Scientist: The target is the signal recognition particle 9 kDa protein, with this sequence: MPYYQTWEEFARAAEKLYLADPMKVRVVLKYRHCDGNLCIKVTDNAVCLQYKTDQAQDVKKIEKLHGKLMRLMVSKETHSGSMETD

The starting design is a minibinder of 65 residues: LKEFLKLFKSEEAKQEFIRMMRIQHAQELQQQLNEVRDRIYRMIENGGEEDEDELKLNLGLSFLQ

Folding the sequences together gives this model.
Amino acid sequence: MPYYQTWEEFARAAEKLYLADPMKVRVVLKYRHCDGNLCIKVTDNAVCLQYKTDQAQDVKKIEKLHGKLMRLMVSKETHSGSMETD
Amino acid sequence: LKEFLKLFKSEEAKQEFIRMMRIQHAQELQQQLNEVRDRIYRMIENGGEEDEDELKLNLGLSFLQ
């Protein structure tokens, strides 16, 4: 499975995947102590997005992305007339 | 469970119920994320007790199936 090279592209793809079908998205966090690799996977039943890093501080980026996804899940109360243009 | 959602006479009441379920689920996921974050930080600093650790977080409301 291909890994995204940049966090920004991964985060954008993960957000788009979540907005397409919020009911099916899963997040998997994996940390391997032996090599210090932190892997995050965001997936639904059809698409699988992966990002891997050996930078410990990238956990903070993952926290921010997850927080954003949680706010999107809760704020699905966006005005039902959210007919914002494309 | 989906049949209960059809029993709502008002689409507004149905959507409100679904929204409250989403809010509760998001709060549970946030708590799980906090615990995993703390565990990852400890493993980074102390080397961890295991070779690897894995956490799965389901963002969807799959328990409504």
């Amino acid at each position: 499975m291909p890994y995204y090279q940049t966090w920004e592209e991964f985060a954008r793809a993960a957000e788009k995947l979540y907005l397409a079908d919020p009911m099916k998205v899963r997040v998997v966090l994996k940390y391997r102590h032996c090599d210090g690799n932190l892997c995050i996977k965001v997936t639904d039943n059809a698409v699988c997005l992966q990002y891997k890093t050996d930078q410990a501080q990238d956990v903070k980026k993952i926290e921010k992305l997850h927080g954003k996804l949680m706010r999107l899940m809760v704020s699905k109360e966006t005005h039902s007339g959210s007919m914002e243009t494309d | 469970l989906k049949e209960f959602l059809k029993l709502f006479k008002s689409e507004e009441a149905k959507q409100e119920f679904i929204r409250m379920m989403r809010i509760q689920h998001a709060q549970e996921l946030q708590q799980q994320l906090n615990e995993v974050r703390d565990r990852i930080y400890r493993m980074i600093e102390n080397g961890g007790e295991e070779d690897e650790d894995e956490l799965k977080l389901n963002l969807g409301l799959s328990f409504l199936q």

How does it sit on the target?

Colleague: The model cannot place it reliably, so there are no starting contacts to describe. All the structures and effects we discuss are predictions from a model, and none has been tested experimentally.

Scientist: The opening round gives the binder L33V and R37S in its second helix, and G60Y in a loop. What happens?

Colleague: The variant scores about level with the start, which remains our baseline, the best design so far. Neither settles into a definite position on the target, so we learn little about these side chains.

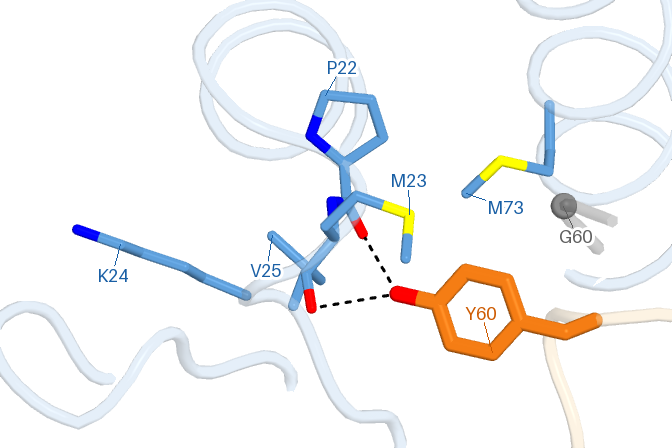
G60Y, with the old binder laid onto the new pose, showing the old side chain in gray, the new in orange, and target P22, M23, V25 and M73 in blue. Throughout, dashed lines are the polar contacts of just the one model drawn; the text goes by what most predictions agree on, which may be fewer bonds.

Scientist: What about D53H and L57K, both in the binder's strand?

Colleague: The pair is predicted to be harmful and is dropped. It removes a negative charge and adds a positive one, but with no dependable pose, contacts cannot explain the decline.

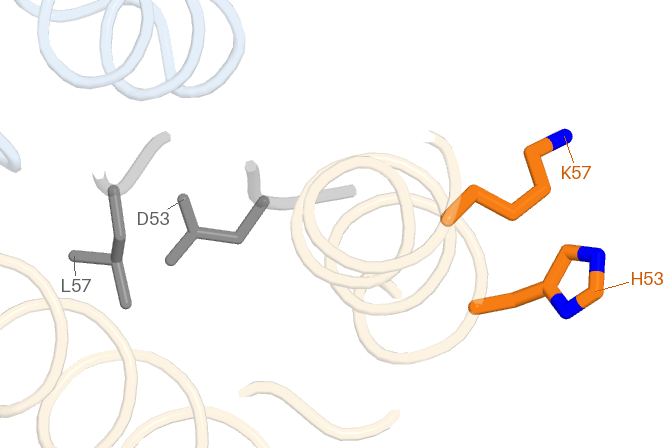
L57K and D53H, with the old binder laid onto the new pose.

Scientist: And L29Y, in the second helix?

Colleague: The ranking hardly moves, and the leucine stays. With the larger, aromatic side chain, the binder's placement is still uncertain.

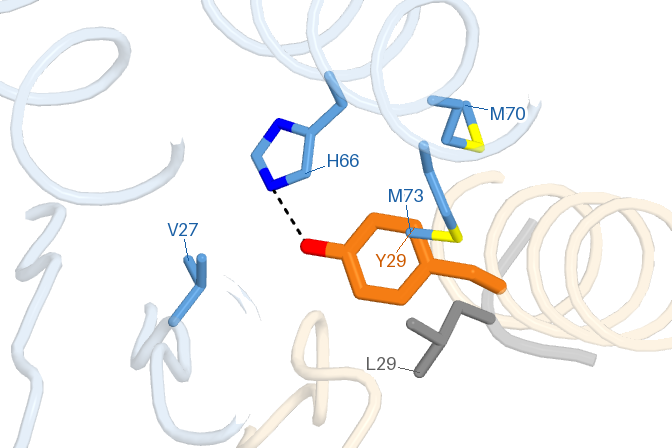
L29Y with target V27, H66, M70 and M73.

Scientist: Farther along that helix, how does M43S fare?

Colleague: It is predicted to boost binding greatly and becomes the baseline. The binder now has a well-defined pose, in which S43 rests against target H33 and hydrogen-bonds to it. A small hydroxyl side chain plausibly suits that loop histidine better than a long, nonpolar methionine, though relief of crowding could matter as much as the bond.

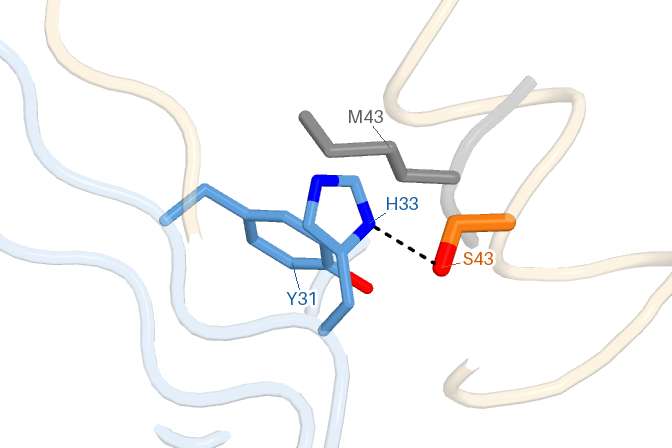
M43S with target Y31 and H33.

Scientist: Next come R22Q and I40E, in the same helix.

Colleague: They score far below the baseline and are discarded. Binder R22 lies against target M73, and I40 against target Y31, but the variant has no reliable pose. Putting a carboxylate where isoleucine meets an aromatic ring may be costly, although this round cannot separate the two substitutions.

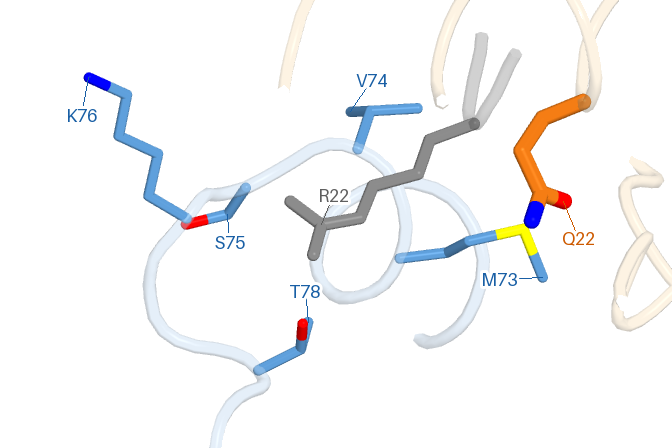
R22Q, with the variant laid onto the earlier pose, near target M73, V74 and K76.

Scientist: What do A26G, L57K and L59A do together?

Colleague: The calculation strongly disfavors them, so the baseline stands. There, binder A26 touches target M70, while L57 and L59 make backbone hydrogen bonds to target V27 and V25 respectively. Binder L59 also nestles among target Y18, V25 and V27. The variant can no longer be placed with confidence. Glycine may loosen the helix and alanine may underfill the hydrophobic patch, but no substitution is isolated.

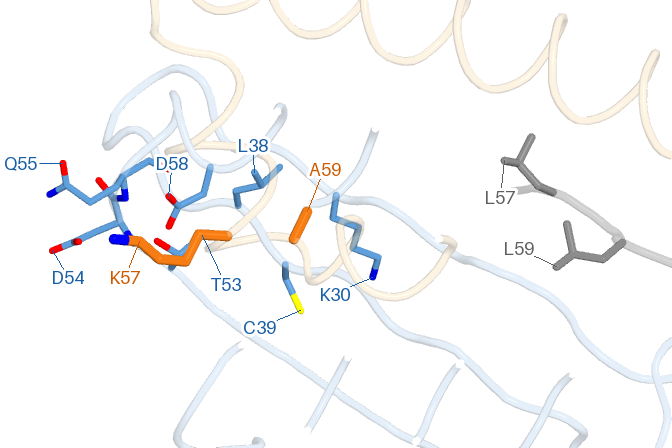
L59A and L57K, with the variant laid onto the earlier pose, near target K30, L38, C39 and D54.

Scientist: How about H25N in the second helix, with E50N in a loop?

Colleague: That variant ranks far lower and is set aside. In the baseline, H25 leans on target M73 and E50 only grazes target H33; with both asparagines, the pose becomes uncertain. Losing the ring against the methionine is one plausible cause, though either change could contribute.

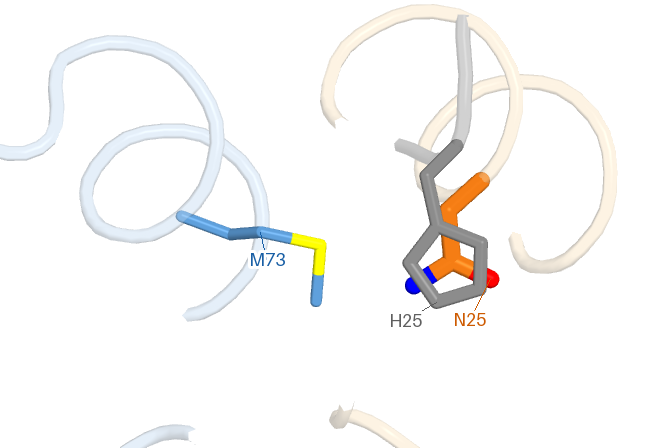
H25N with target M73.

Scientist: And S62A, in the binder's tail?

Colleague: It is predicted to be harmless, but brings no gain and is not kept. The serine just brushes target M23 and the alanine makes no lasting contact, so the hydroxyl seems dispensable.

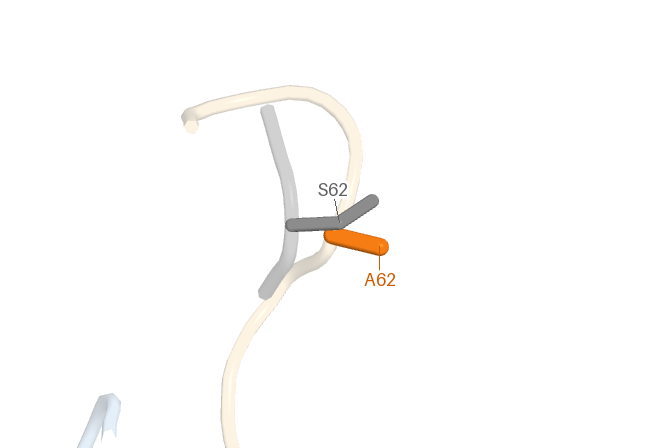
A close-up of S62A on the binder.

Scientist: Suppose we pair G48P, in the loop before the strand, with D53I in the strand.

Colleague: The pair is predicted to be helpful, and both join the baseline. P48 sits against target H33, which the glycine scarcely reaches. I53 gives up the aspartate's hydrogen bond to that histidine, keeps the backbone bond to target Y31, and adds packing against the tyrosine. Binder S43 stops packing against the histidine but retains its hydrogen bond. Proline may steady the loop, and branched isoleucine suits a strand, but their shares are unknown.

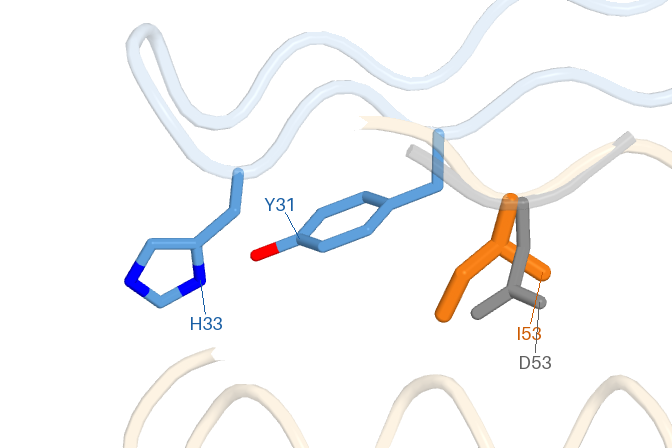
D53I with target Y31 and H33.

Scientist: What follows from A26L in the second helix and L61K in the tail?

Colleague: They are predicted to diminish binding sharply, and neither is retained. L26 keeps alanine's contact with target M70 and adds packing and a backbone hydrogen bond to target H66. Position 61 skims target M23 either way. Binder Q30, L33 and Y41 gain contacts, but H25 loses target M73 and binder L29 loses target M70. The bulkier leucine may shift the helix off those methionines, so added contacts need not mean a better fit.

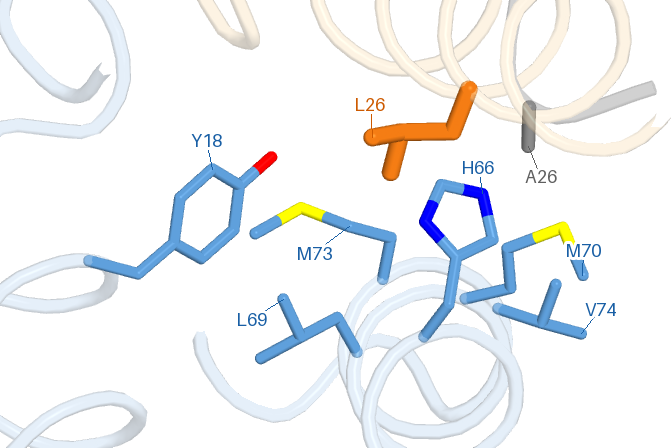
A26L with target H66, L69, M70 and M73.

Scientist: What does R22E do alone?

Colleague: It scores below the baseline, so arginine stays. Both side chains lie against target M73, and that contact doesn't explain the difference. The reversed charge may be unwelcome near target K76.

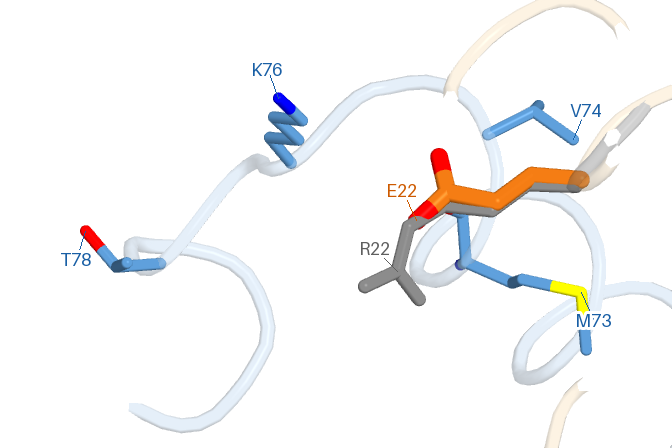
R22E with target M73, V74, K76 and T78.

Scientist: Now take S43D, along with E52K and L55M in the strand.

Colleague: The combination is predicted to be very harmful and is rejected. In the baseline, S43 hydrogen-bonds to target H33, E52 rests on target R32, and L55 pairs its backbone with target L29. The variant lacks a trustworthy pose. Lysine could repel the arginine, or aspartate could fit poorly in serine's place; the round doesn't distinguish the causes.

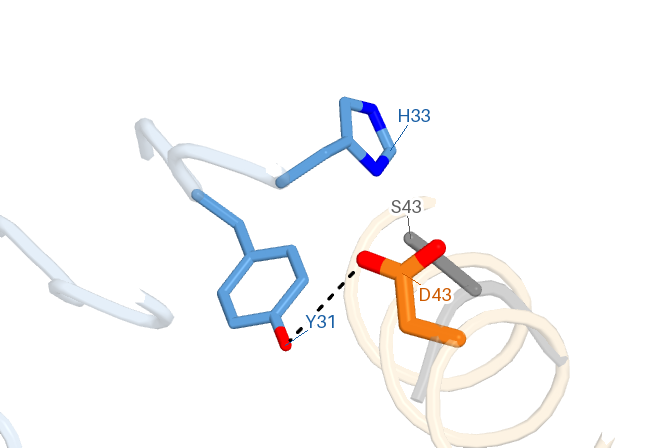
S43D with target Y31 and H33.

Scientist: How do R19H, L33F and R37L, all in the second helix, compare?

Colleague: The calculation favors them, and all three are carried forward. H19 packs against target K76, where arginine only brushes target V74 and K76. F33 keeps leucine's contacts with target E63 and H66 and also reaches target I62. L37 still touches target E63, but gives up arginine's salt bridge to it and the contact with target V59. Elsewhere, binder E16 gains a salt bridge to target K76, and R22 gains packing and a hydrogen bond with target H79. A better overall fit between the helices may outweigh the lost bridge, with credit going to the set.

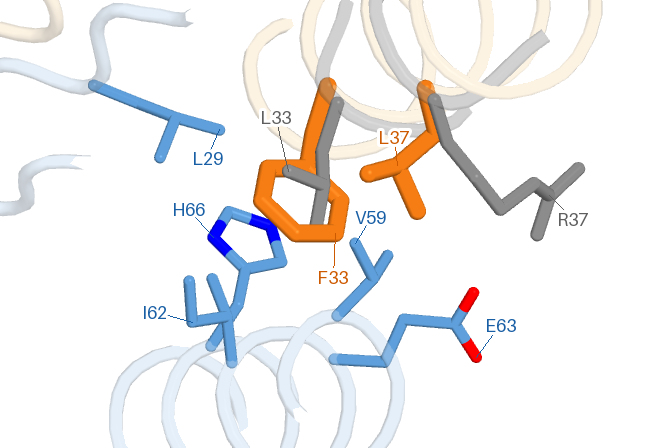
L33F and R37L with target L29, V59, I62, E63 and H66.

Scientist: What about H25V with L57W?

Colleague: They rank far lower, leaving the baseline as it is. V25 still touches target M73. W57 keeps the backbone bond to target V27 and adds packing against target V27, L29 and H66. Although other contacts also appear, binder E54 loses its salt bridge to target K30, L64 leaves target M23, and R22 stops packing against target H79. Accommodating the large indole may disturb the wider interface, though the valine could share the blame.

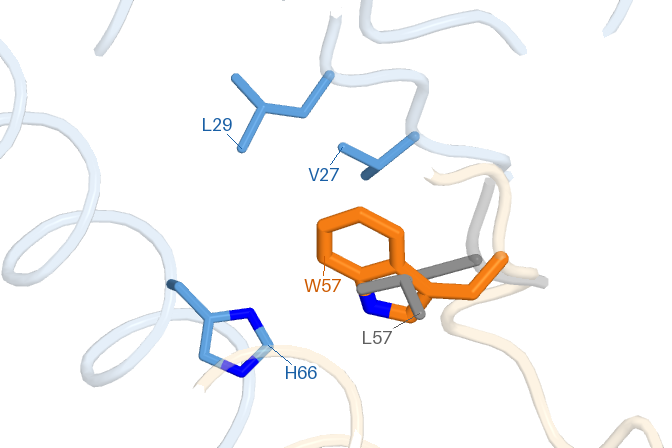
L57W with target V27, L29 and H66.

Scientist: And K14Y, early in the second helix?

Colleague: It comes out roughly neutral and is not adopted. Lysine's salt bridge to target E84 disappears, and tyrosine finds no steady partner. That bridge to the target's tail probably contributes little.

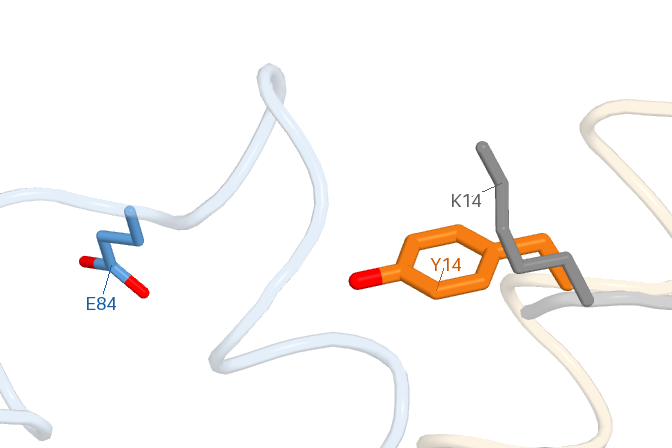
K14Y with target E84.

Scientist: In the strand, what happens with E52D and K56E?

Colleague: They are predicted to be harmless, without displacing the baseline. D52 still rests on target R32 and adds a hydrogen bond to the backbone of target H33. E56 stays against target V28 and gains packing and a salt bridge with target R26. However, binder E54 loses its bridge to target K30, so the gains and the loss may cancel.

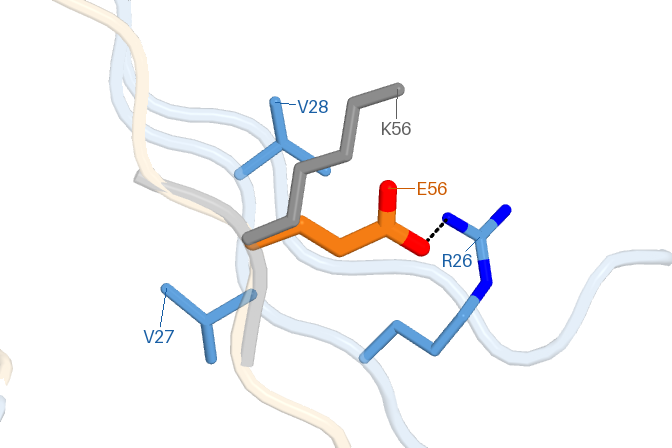
K56E with target R26, V27 and V28.

Scientist: How does D51E, just before the strand, score?

Colleague: About the same, and aspartate remains. Either residue makes a backbone-to-backbone hydrogen bond with target H33, which should be fairly indifferent to a longer side chain.

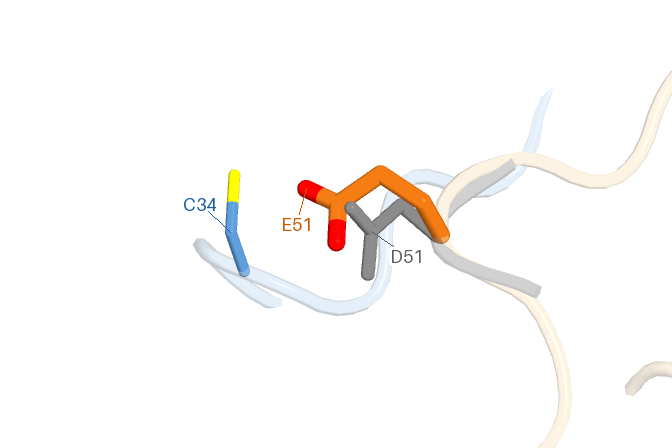
D51E with target C34.

Scientist: What about I18N, in the second helix?

Colleague: It is predicted to diminish binding and is not kept. Neither residue has a steady target contact, so the effect seems indirect. Binder R22 and A26 gain contacts with target M73, while distant Q65 loses its hydrogen bond to the backbone of target M23. Asparagine, polar and a poor helix former, may unsettle the binder's own fold.

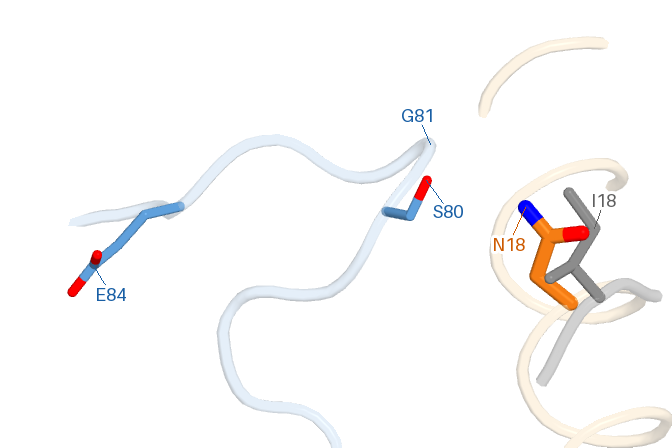
I18N with target S80, G81 and E84.

Scientist: And the binder substitution L29M?

Colleague: It is disfavored, so leucine stays. Both residues sit against target M70 and M73, and binder R22 and A26 even gain contact with the latter, so the contacts offer no clear explanation. Perhaps the more flexible methionine costs more to hold in place.

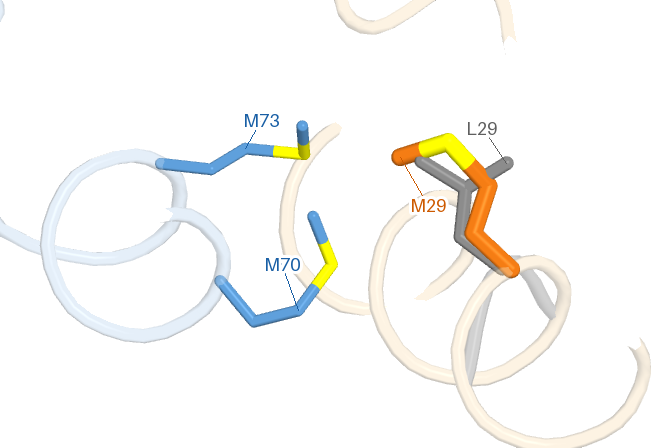
L29M with target M70 and M73.

Scientist: Which design ranks highest overall?

Colleague: The one carrying R19H, L33F, R37L, M43S, G48P and D53I, which scores far above the start and has a confidently predicted interface. Its sequence is: LKEFLKLFKSEEAKQEFIHMMRIQHAQELQQQFNEVLDRIYRSIENGPEEDEIELKLNLGLSFLQ

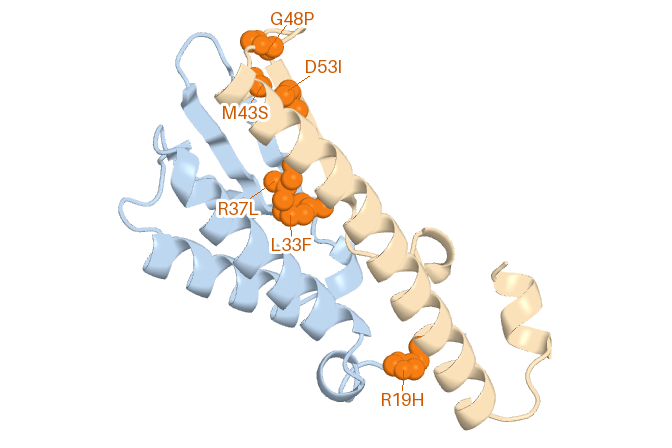
The final complex, with the target pale blue, the binder pale orange, and side chains that differ from the start as orange spheres.

Scientist: So what does this target want from a binder?

Colleague: The predictions favor a helix lying along the target's helix and a strand pairing with its sheet. On the binder helix, they favor leucine at 29 against target M70 and M73, with H25 alongside, and arginine over glutamate at 22. Aromatic F33, reaching target I62 and H66, is favored together with H19 and L37. Nonpolar I40, I44 and I53 gather around target Y31, while target H33 is met by P48 and by small, polar S43, the clearest single gain.

Binder positions 51, 53, 55, 57 and 59 make backbone bonds to target H33, Y31, L29, V27 and V25 respectively, and binder L59 covers the hydrophobic patch by target Y18.

The calculations argue against methionine at binder position 29 or 43 and asparagine at 18. Less certainly, because the substitutions come in groups, they disfavor charge at 40 or 43, glycine or leucine at 26, lysine or tryptophan at 57, and smaller residues at 25 or 59. Positions 14, 51 and 62 tolerate the changes tried. Overall, they favor side chains that let helix and strand sit well together over those that simply add contacts.